Antibody mutations against a DUF2190 family protein

The target was a DUF2190 family protein from Pseudomonadota.

Target sequence: MAKNYVHDGVRVTVAAPYALTSGGGCKVGALFGVAQTDAESGAPVALVTQGVFDLVAEDAGSGQDLAVGDVVYWDDTNRRATKTATDNMRIGVAVAAKASTATTVRVRLTDDR

Starting antibody, with heavy chain (HC) and light chain (LC) each numbered sequentially: VH: EVQLVESGGGLIQPGGSLRLSCAASGLDLDISEMHWVRQAPGKGLEWVSVLNLFGNINYADSVKGRFTISRNNSKNTLYLQMNSLRAEDTAIYYCARLVVFYFDSWGQGTLVTVSS VL: DIQMTQSPSSVSASVGDRVTITCRASQGIDDNLAWYQQKPGKAPQLLIYAASRLQSGVPPRFSGSGSGTDFTLTITSLQPEDFASYYCQQRYLSPQVTFGGGTKVEIK

This is the structural model for those sequences.
Amino acid sequence: MAKNYVHDGVRVTVAAPYALTSGGGCKVGALFGVAQTDAESGAPVALVTQGVFDLVAEDAGSGQDLAVGDVVYWDDTNRRATKTATDNMRIGVAVAAKASTATTVRVRLTDDR
Amino acid sequence: EVQLVESGGGLIQPGGSLRLSCAASGLDLDISEMHWVRQAPGKGLEWVSVLNLFGNINYADSVKGRFTISRNNSKNTLYLQMNSLRAEDTAIYYCARLVVFYFDSWGQGTLVTVSS
Amino acid sequence: DIQMTQSPSSVSASVGDRVTITCRASQGIDDNLAWYQQKPGKAPQLLIYAASRLQSGVPPRFSGSGSGTDFTLTITSLQPEDFASYYCQQRYLSPQVTFGGGTKVEIK
Repeated sequence: MAKNYVHDGVRVTVAAPYALTSGGGCKVGALFGVAQTDAESGAPVALVTQGVFDLVAEDAGSGQDLAVGDVVYWDDTNRRATKTATDNMRIGVAVAAKASTATTVRVRLTDDR
Repeated sequence: EVQLVESGGGLIQPGGSLRLSCAASGLDLDISEMHWVRQAPGKGLEWVSVLNLFGNINYADSVKGRFTISRNNSKNTLYLQMNSLRAEDTAIYYCARLVVFYFDSWGQGTLVTVSS
Repeated sequence: DIQMTQSPSSVSASVGDRVTITCRASQGIDDNLAWYQQKPGKAPQLLIYAASRLQSGVPPRFSGSGSGTDFTLTITSLQPEDFASYYCQQRYLSPQVTFGGGTKVEIK
């Protein structure tokens, strides 16, 4: 549990499935969270599994715009949030509008779903 | 749309102090990793400091002990307090948002000139 | 610290030429590399992130390649508006960020 965090969130320590940068998204099976620290592949890292984050997102000429409340998925192959549901795990909902060409999306994470 | 606007630069004598401000709109600083990056006239980009989304702070060795990065979340403003200024601190200072490992937004910069 | 060695420091080329800029990292950084364009008197602007992903709105004549330690930015048909300085940048397994020394592209 991170020393600077209060009780309203869940931090889960996992072995990093790949090299992680603090603030980056991480999927382990059905678990998704934001890495609290940098970690080499295999090293322990705390994932913050609740809260609002700006995540790296798919940018495209069209088809990747999101409205507030739209479902956001994680593309673990490209390590980014996406509107595309196929083969991607649901990680939360957009809490700000995202233009299709934007490289980030503001997401409120959903727990373990 | 993200906008970052720096201010507070100017001419100062060696040993003096300045505080730079970076007013942000279109992003929330309390969930953003923010950096200061400087560029001396005619030179390349030099990283100065970071305040990450979890509140952790780091500095380049050249400024450690003299510069302090901070933010005011209610004003959505990032600061760089610069003390004990030296001629080699002369540069354009940019604030920038890092998204994991790349800067997606930069301010226009504010010039700091340190000379006698 | 991870050092970024960027070359060449400058290049003169004609409109239509192919320009290649390289960056070498002192250790492996996977694809954690970005390229920026900076026109005189302006802030840097992102061109490429994750070594090869072109930011939307960047002309397709720009491309990036590489992984690990060796990275390349290519402009396949230089245009007059490509007069600028170009910088690579890494952030990998450390909160510290390192830029390459920059490459100034000048038209003959």

All structures and mutational effects were computed, and none was measured by experiment.

1. LC R53Y was made in the starting antibody, the initial template. In CDR-L2, the arginine had touched target Asn78 and hydrogen-bonded to its backbone, despite the like charge of target Arg80 nearby. Predicted affinity fell, and the template was kept. Tyrosine only grazed both residues, suggesting that the backbone bond was worth more than relief from repulsion.

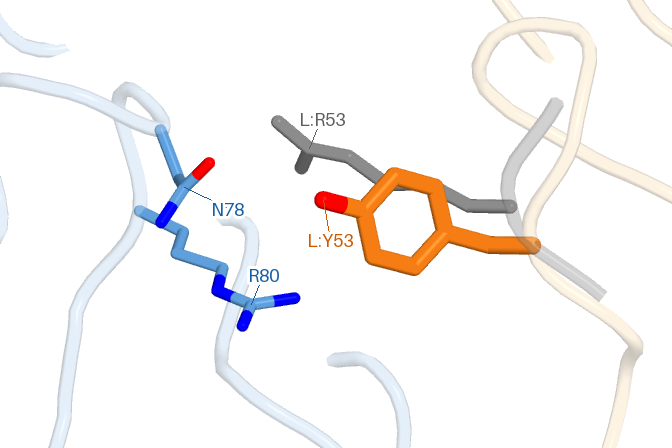
LC R53Y beside target Asn78 and Arg80, with the old side chain gray, the new one orange and target residues blue. These views use one predicted model apiece and draw its polar contacts as dashes; the discussion ignores those that don't recur across predictions.

2. LC L93A shortened a CDR-L3 leucine that lay against Ala39 and Glu40 in a target loop. The mutation was predicted to diminish binding and was dropped. Alanine retained contact with Glu40 but lost Ala39. Although small contacts appeared elsewhere, a methyl group probably covered too little of this loop.

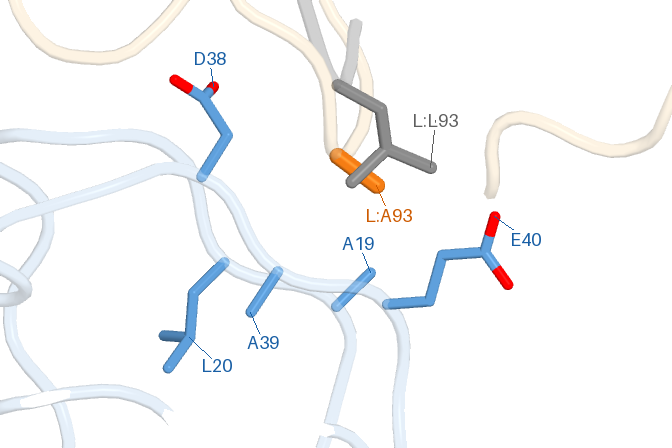
LC L93A with target Ala19, Leu20, Asp38, Ala39 and Glu40.

3. HC L53N/F54L changed adjacent CDR-H2 residues. The leucine had touched target Gly23 and Phe53, and the phenylalanine target Ala35, Gln36, Val48 and Phe53. Predicted affinity was far lower, and the mutant was discarded. No reliable binding arrangement emerged. A polar amide and the loss of a ring could each have spoiled the fit to this largely hydrophobic patch.

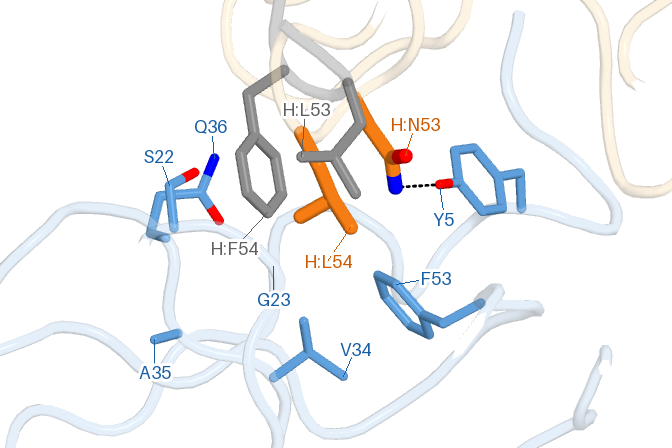
HC L53N/F54L near target Gly23, Ala35, Gln36 and Phe53.

4. LC R91I replaced a CDR-L3 arginine that rested against target Thr21 and formed a salt bridge with target Asp38. Predicted affinity fell sharply, so arginine stayed. The complex could not be modelled with confidence. Isoleucine has neither the charge nor the reach to pair with aspartate, which probably explains the loss.

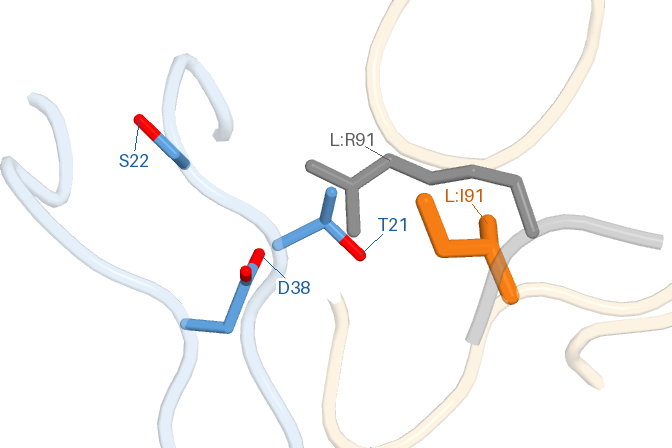
LC R91I with target Thr21, Ser22 and Asp38.

5. HC I31V was combined with LC Y49H. The CDR-H1 isoleucine had touched target Arg106, while the framework tyrosine had hydrogen-bonded to target Asp59 and contacted Thr103. The pair was predicted to diminish binding greatly and was rejected. Valine merely brushed target Val52, and histidine found no lasting partner. Both shorter side chains apparently fell short of their former partners, though their effects could not be separated.

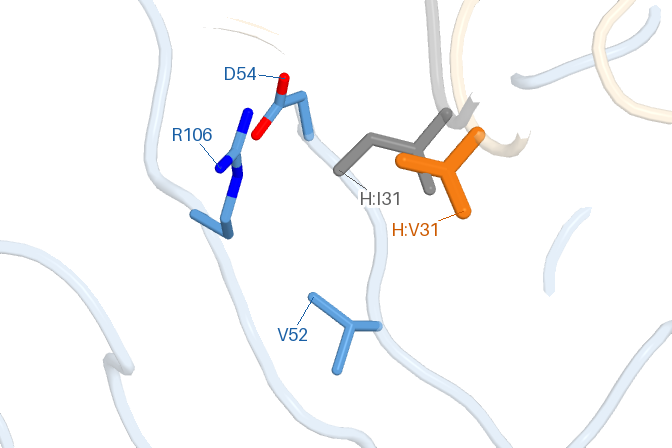
HC I31V near target Val52, Asp54 and Arg106.

6. HC V99A was combined with LC Q55L. The CDR-H3 valine had contacted target Val56 and Thr104, whereas the CDR-L2 glutamine only skimmed target Asp59 and Thr103. Predicted affinity rose, and this mutant became the template. Neither new side chain made much contact, but HC Tyr102 now lay against target Thr103 and hydrogen-bonded to its side chain and backbone. The benefit may have been indirect, with one or both mutations letting CDR-H3 settle more closely.

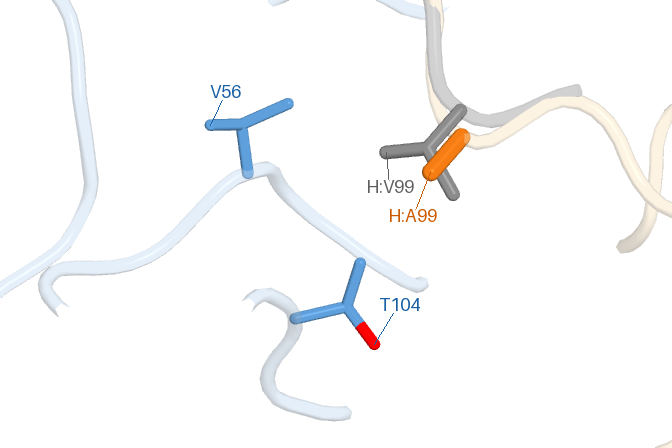
HC V99A beside target Val56 and Thr104.

7. HC L27S/R97W altered a CDR-H1 leucine at the fringe of target Arg106 and a CDR-H3 arginine salt-bridged to target Asp54. Predicted affinity was essentially unchanged, and the template stood. Serine remained peripheral, while tryptophan lay against target Asp54 and Thr104. Its broad ring may have offset the lost ion pair, helped by new contacts from HC Ile31 to target Val52 and from HC Asp104 to target Thr103.

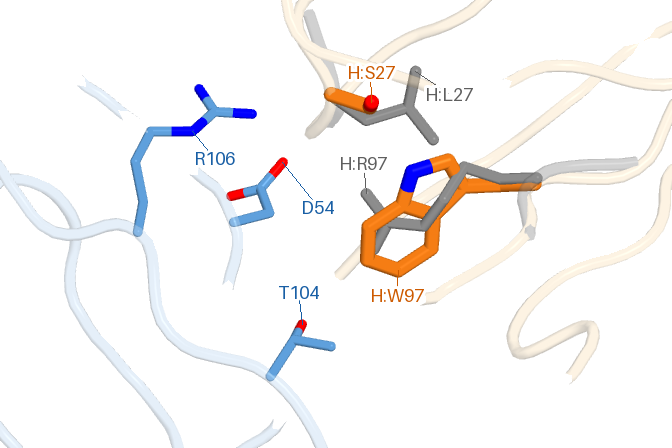
HC L27S/R97W with target Asp54, Thr104 and Arg106.

8. LC L93A was made in the updated template, where the leucine still touched target Ala39 and Glu40. Predicted affinity was much lower, and leucine was retained. Alanine again kept only Glu40, and HC Tyr102 also lost part of its hold on target Thr103. Removing bulk from CDR-L3 may have shifted the antibody across the wider interface.

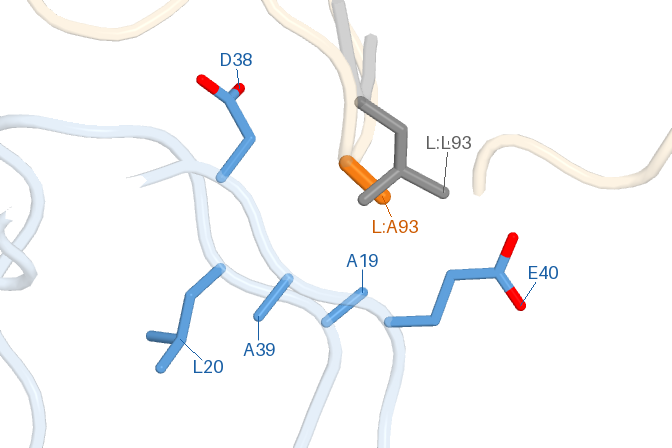
LC L93A beside target Asp38, Ala39 and Glu40.

9. HC Y102L was combined with LC L93V. The CDR-H3 tyrosine had touched target Val56 and Thr103 and hydrogen-bonded to the latter, and the leucine had covered target Ala39 and Glu40. Predicted affinity held about level, leaving the template in place. Valine preserved both loop contacts, unlike alanine. HC Leu102 scarcely reached the target, but HC Phe101 now touched target Val56 and HC Asp104 bonded to target Thr103, so neighbours seemed able to compensate.

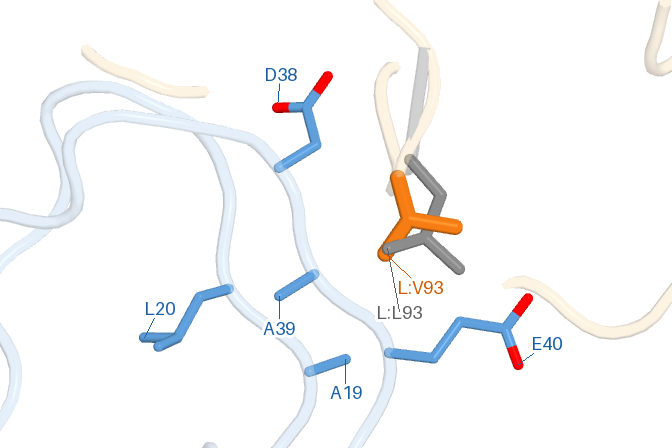
LC L93V with target Asp38, Ala39 and Glu40.

10. HC L53F and LC L54F enlarged a CDR-H2 leucine that touched target Gly23 and Phe53 and a CDR-L2 leucine that grazed target Asp59. Predicted affinity dropped steeply, and neither was kept. The new HC ring made no stable contact, and adjacent HC Phe54 lost target Phe53, while the LC ring stayed marginal. A poor fit in CDR-H2 was the likelier cause, though it was not tested alone.

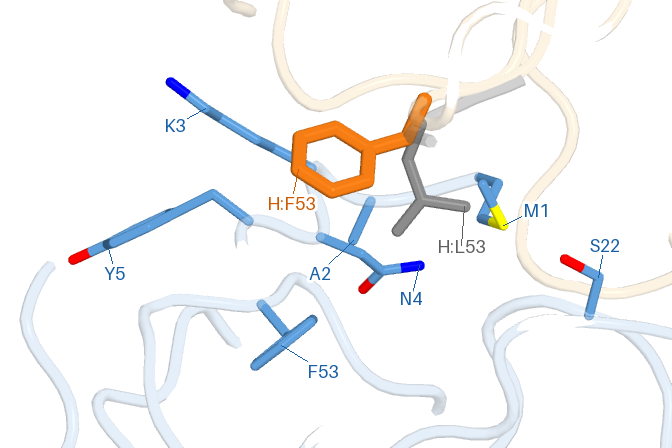
HC L53F near target Tyr5, Ser22 and Phe53.

11. HC Y102V was combined with LC L93F, replacing the tyrosine at target Val56 and Thr103 and the leucine at target Ala39 and Glu40. These mutations were predicted to diminish binding severely and were set aside. The modelled placement was too uncertain to assign contacts. Since leucine and valine had been tolerated at these respective positions, the ring may have been too bulky in CDR-L3, or the valine too short in CDR-H3.

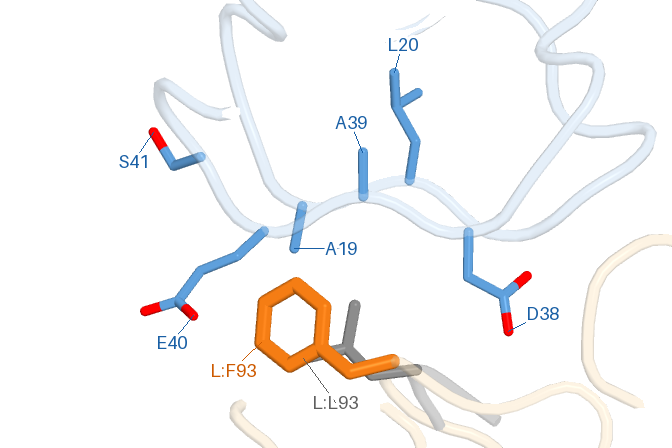
LC L93F with target Asp38, Ala39, Glu40 and Ser41.

12. HC V100F enlarged a CDR-H3 valine seated against target Thr21, Gly24 and Val56. The mutant had far lower predicted affinity, so valine remained. Phenylalanine touched the same residues, but HC Tyr102 lost its hydrogen bonds to target Thr103, and LC Tyr49 lost contact there too. The ring probably wedged the surfaces apart, at a cost that a new salt bridge between HC Asp28 and target Arg106 did not recover.

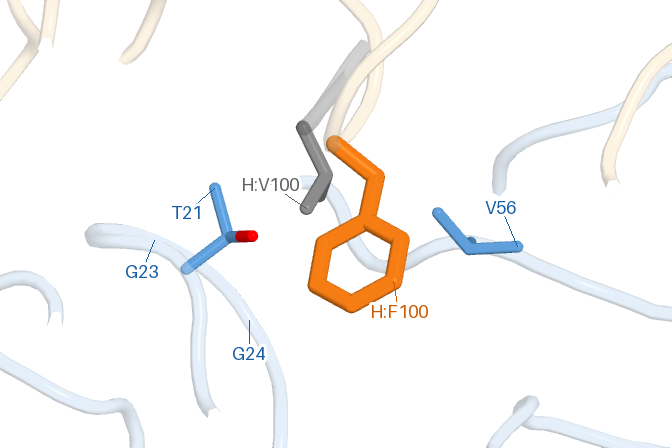
HC V100F with target Thr21, Gly23, Gly24 and Val56.

13. HC V100H was combined with LC S94H. The valine had occupied the site at target Thr21, Gly24 and Val56, and the CDR-L3 serine had bonded through its backbone to target Asp38. Predicted affinity fell, and the template was unchanged. LC His94 kept the backbone bond, but HC His100 lost target Gly24, and the same tyrosine interactions with target Thr103 disappeared. The resemblance to the phenylalanine mutant suggested that rings fit poorly here.

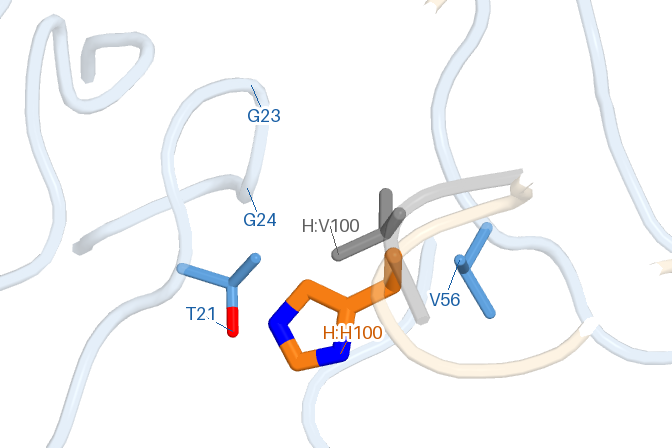
HC V100H with target Thr21, Gly23, Gly24 and Val56.

14. LC N32R lengthened a CDR-L1 asparagine that had no persistent contact with the target. The mutation was predicted to boost binding and was carried into the template. Arginine hydrogen-bonded to target Thr21 and the backbone of Ala19, and the backbone of LC Tyr92 also bonded to target Thr21. Reaching this loop with a long hydrogen-bond donor apparently outweighed the lost bond between LC Ser94 and target Asp38.

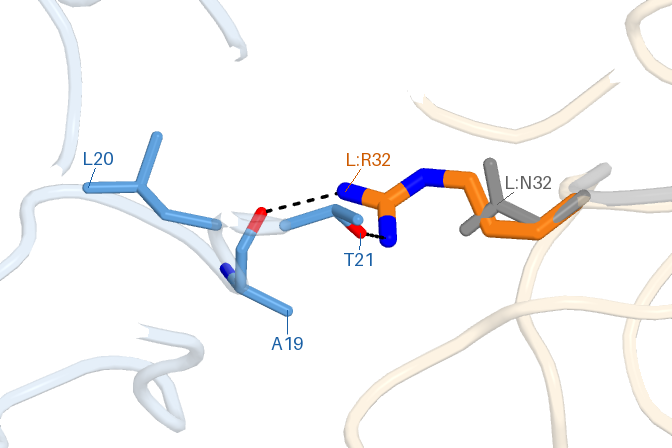
LC N32R beside target Ala19, Leu20 and Thr21.

15. LC Y49I/R91Q removed the tyrosine that touched target Asp59 and Thr103 and the arginine that touched target Thr21 and Asp38. Predicted affinity was far lower, and both originals stayed. No dependable model of the complex resulted. Isoleucine could not replace the hydrogen bond to Asp59, nor glutamine the salt bridge with Asp38, and either loss could have been responsible.

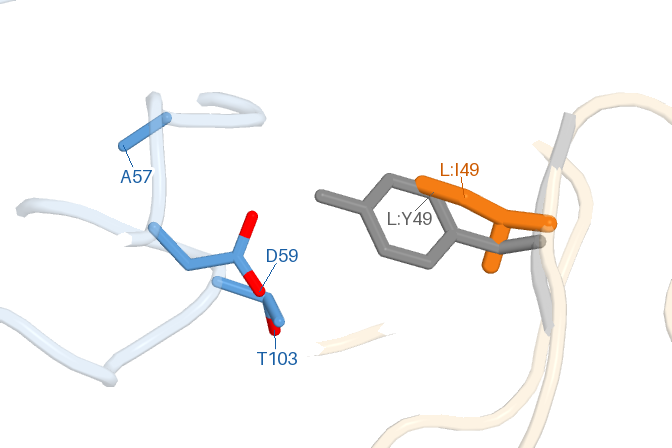
LC Y49I near target Ala57, Asp59 and Thr103.

16. HC Y102F was combined with LC R32Y. The tyrosine had hydrogen-bonded to target Thr103, and the arginine to target Ala19 and Thr21. Predicted affinity hardly moved, so the template was retained. Phenylalanine lay against target Val56 and Thr103, with HC Asp104 bonding to the latter, and LC Tyr32 kept the bond to the target Ala19 backbone. The HC hydroxyl thus appeared dispensable, and reach may have mattered more than charge at LC position 32.

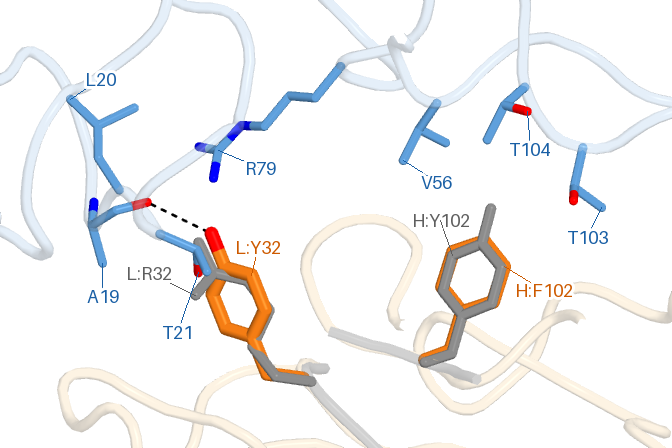
HC Y102F and LC R32Y with target Ala19, Thr21, Val56 and Thr103.

17. HC D28E was combined with LC Y92T. The CDR-H1 aspartate had only brushed target Arg106, while the CDR-L3 tyrosine had covered target Ala19 and bonded through its backbone to Thr21. Predicted affinity was lower, and the pair was not adopted. Glutamate gained a salt bridge with target Arg106, and threonine kept the backbone bond. However, both LC Thr92 and LC Arg32 lost their interactions with target Ala19, which probably cost more than the ion pair supplied.

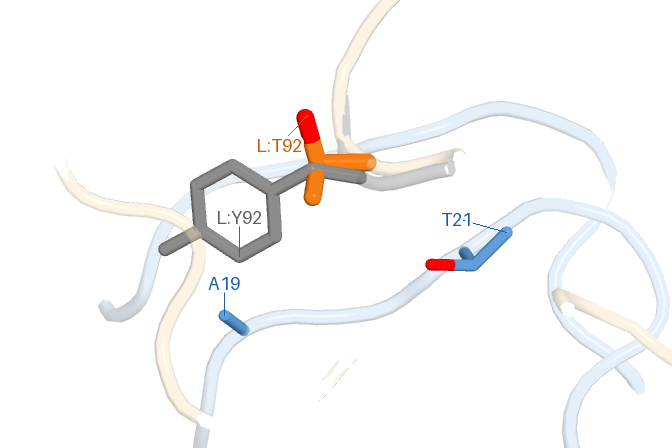
LC Y92T beside target Ala19 and Thr21.

The best design was mutant 14, which carried HC V99A and LC N32R/Q55L and had a far higher predicted affinity than the starting antibody.

Final sequences: VH: EVQLVESGGGLIQPGGSLRLSCAASGLDLDISEMHWVRQAPGKGLEWVSVLNLFGNINYADSVKGRFTISRNNSKNTLYLQMNSLRAEDTAIYYCARLAVFYFDSWGQGTLVTVSS VL: DIQMTQSPSSVSASVGDRVTITCRASQGIDDRLAWYQQKPGKAPQLLIYAASRLLSGVPPRFSGSGSGTDFTLTITSLQPEDFASYYCQQRYLSPQVTFGGGTKVEIK

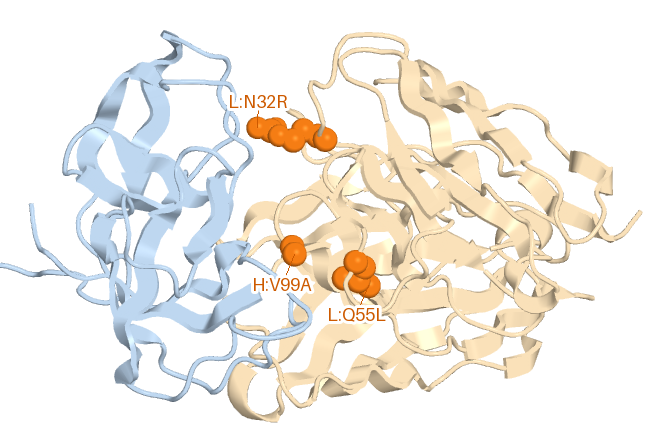
The final complex, with the target pale blue, the antibody pale orange and the side chains that differ from the start as orange spheres.

Overall, the predictions favored closely fitted hydrophobic groups on the target's strands and long hydrogen-bond donors at its loops. HC Leu53 and Phe54 suited the patch around target Phe53, with HC Ile31 alongside, and compact HC Val100 suited the site at target Gly24 and Val56. Among the loop contacts, the models favored LC Arg91 at target Asp38, LC Tyr49 at target Asp59 and LC Arg53 at target Asn78. Target Ala19 was best served by arginine or tyrosine at LC position 32 together with the ring of LC Tyr92, and the loop at target Glu40 by leucine or valine at LC position 93. HC positions 97 and 102 were more permissive, at least in paired mutants, and HC Ala99 with LC Leu55 was preferred to the original pair. The predictions argued against rings at HC position 100 and probably 53, alanine at LC position 93, and shorter side chains that abandoned the bonds to target Asp38 or Asp59.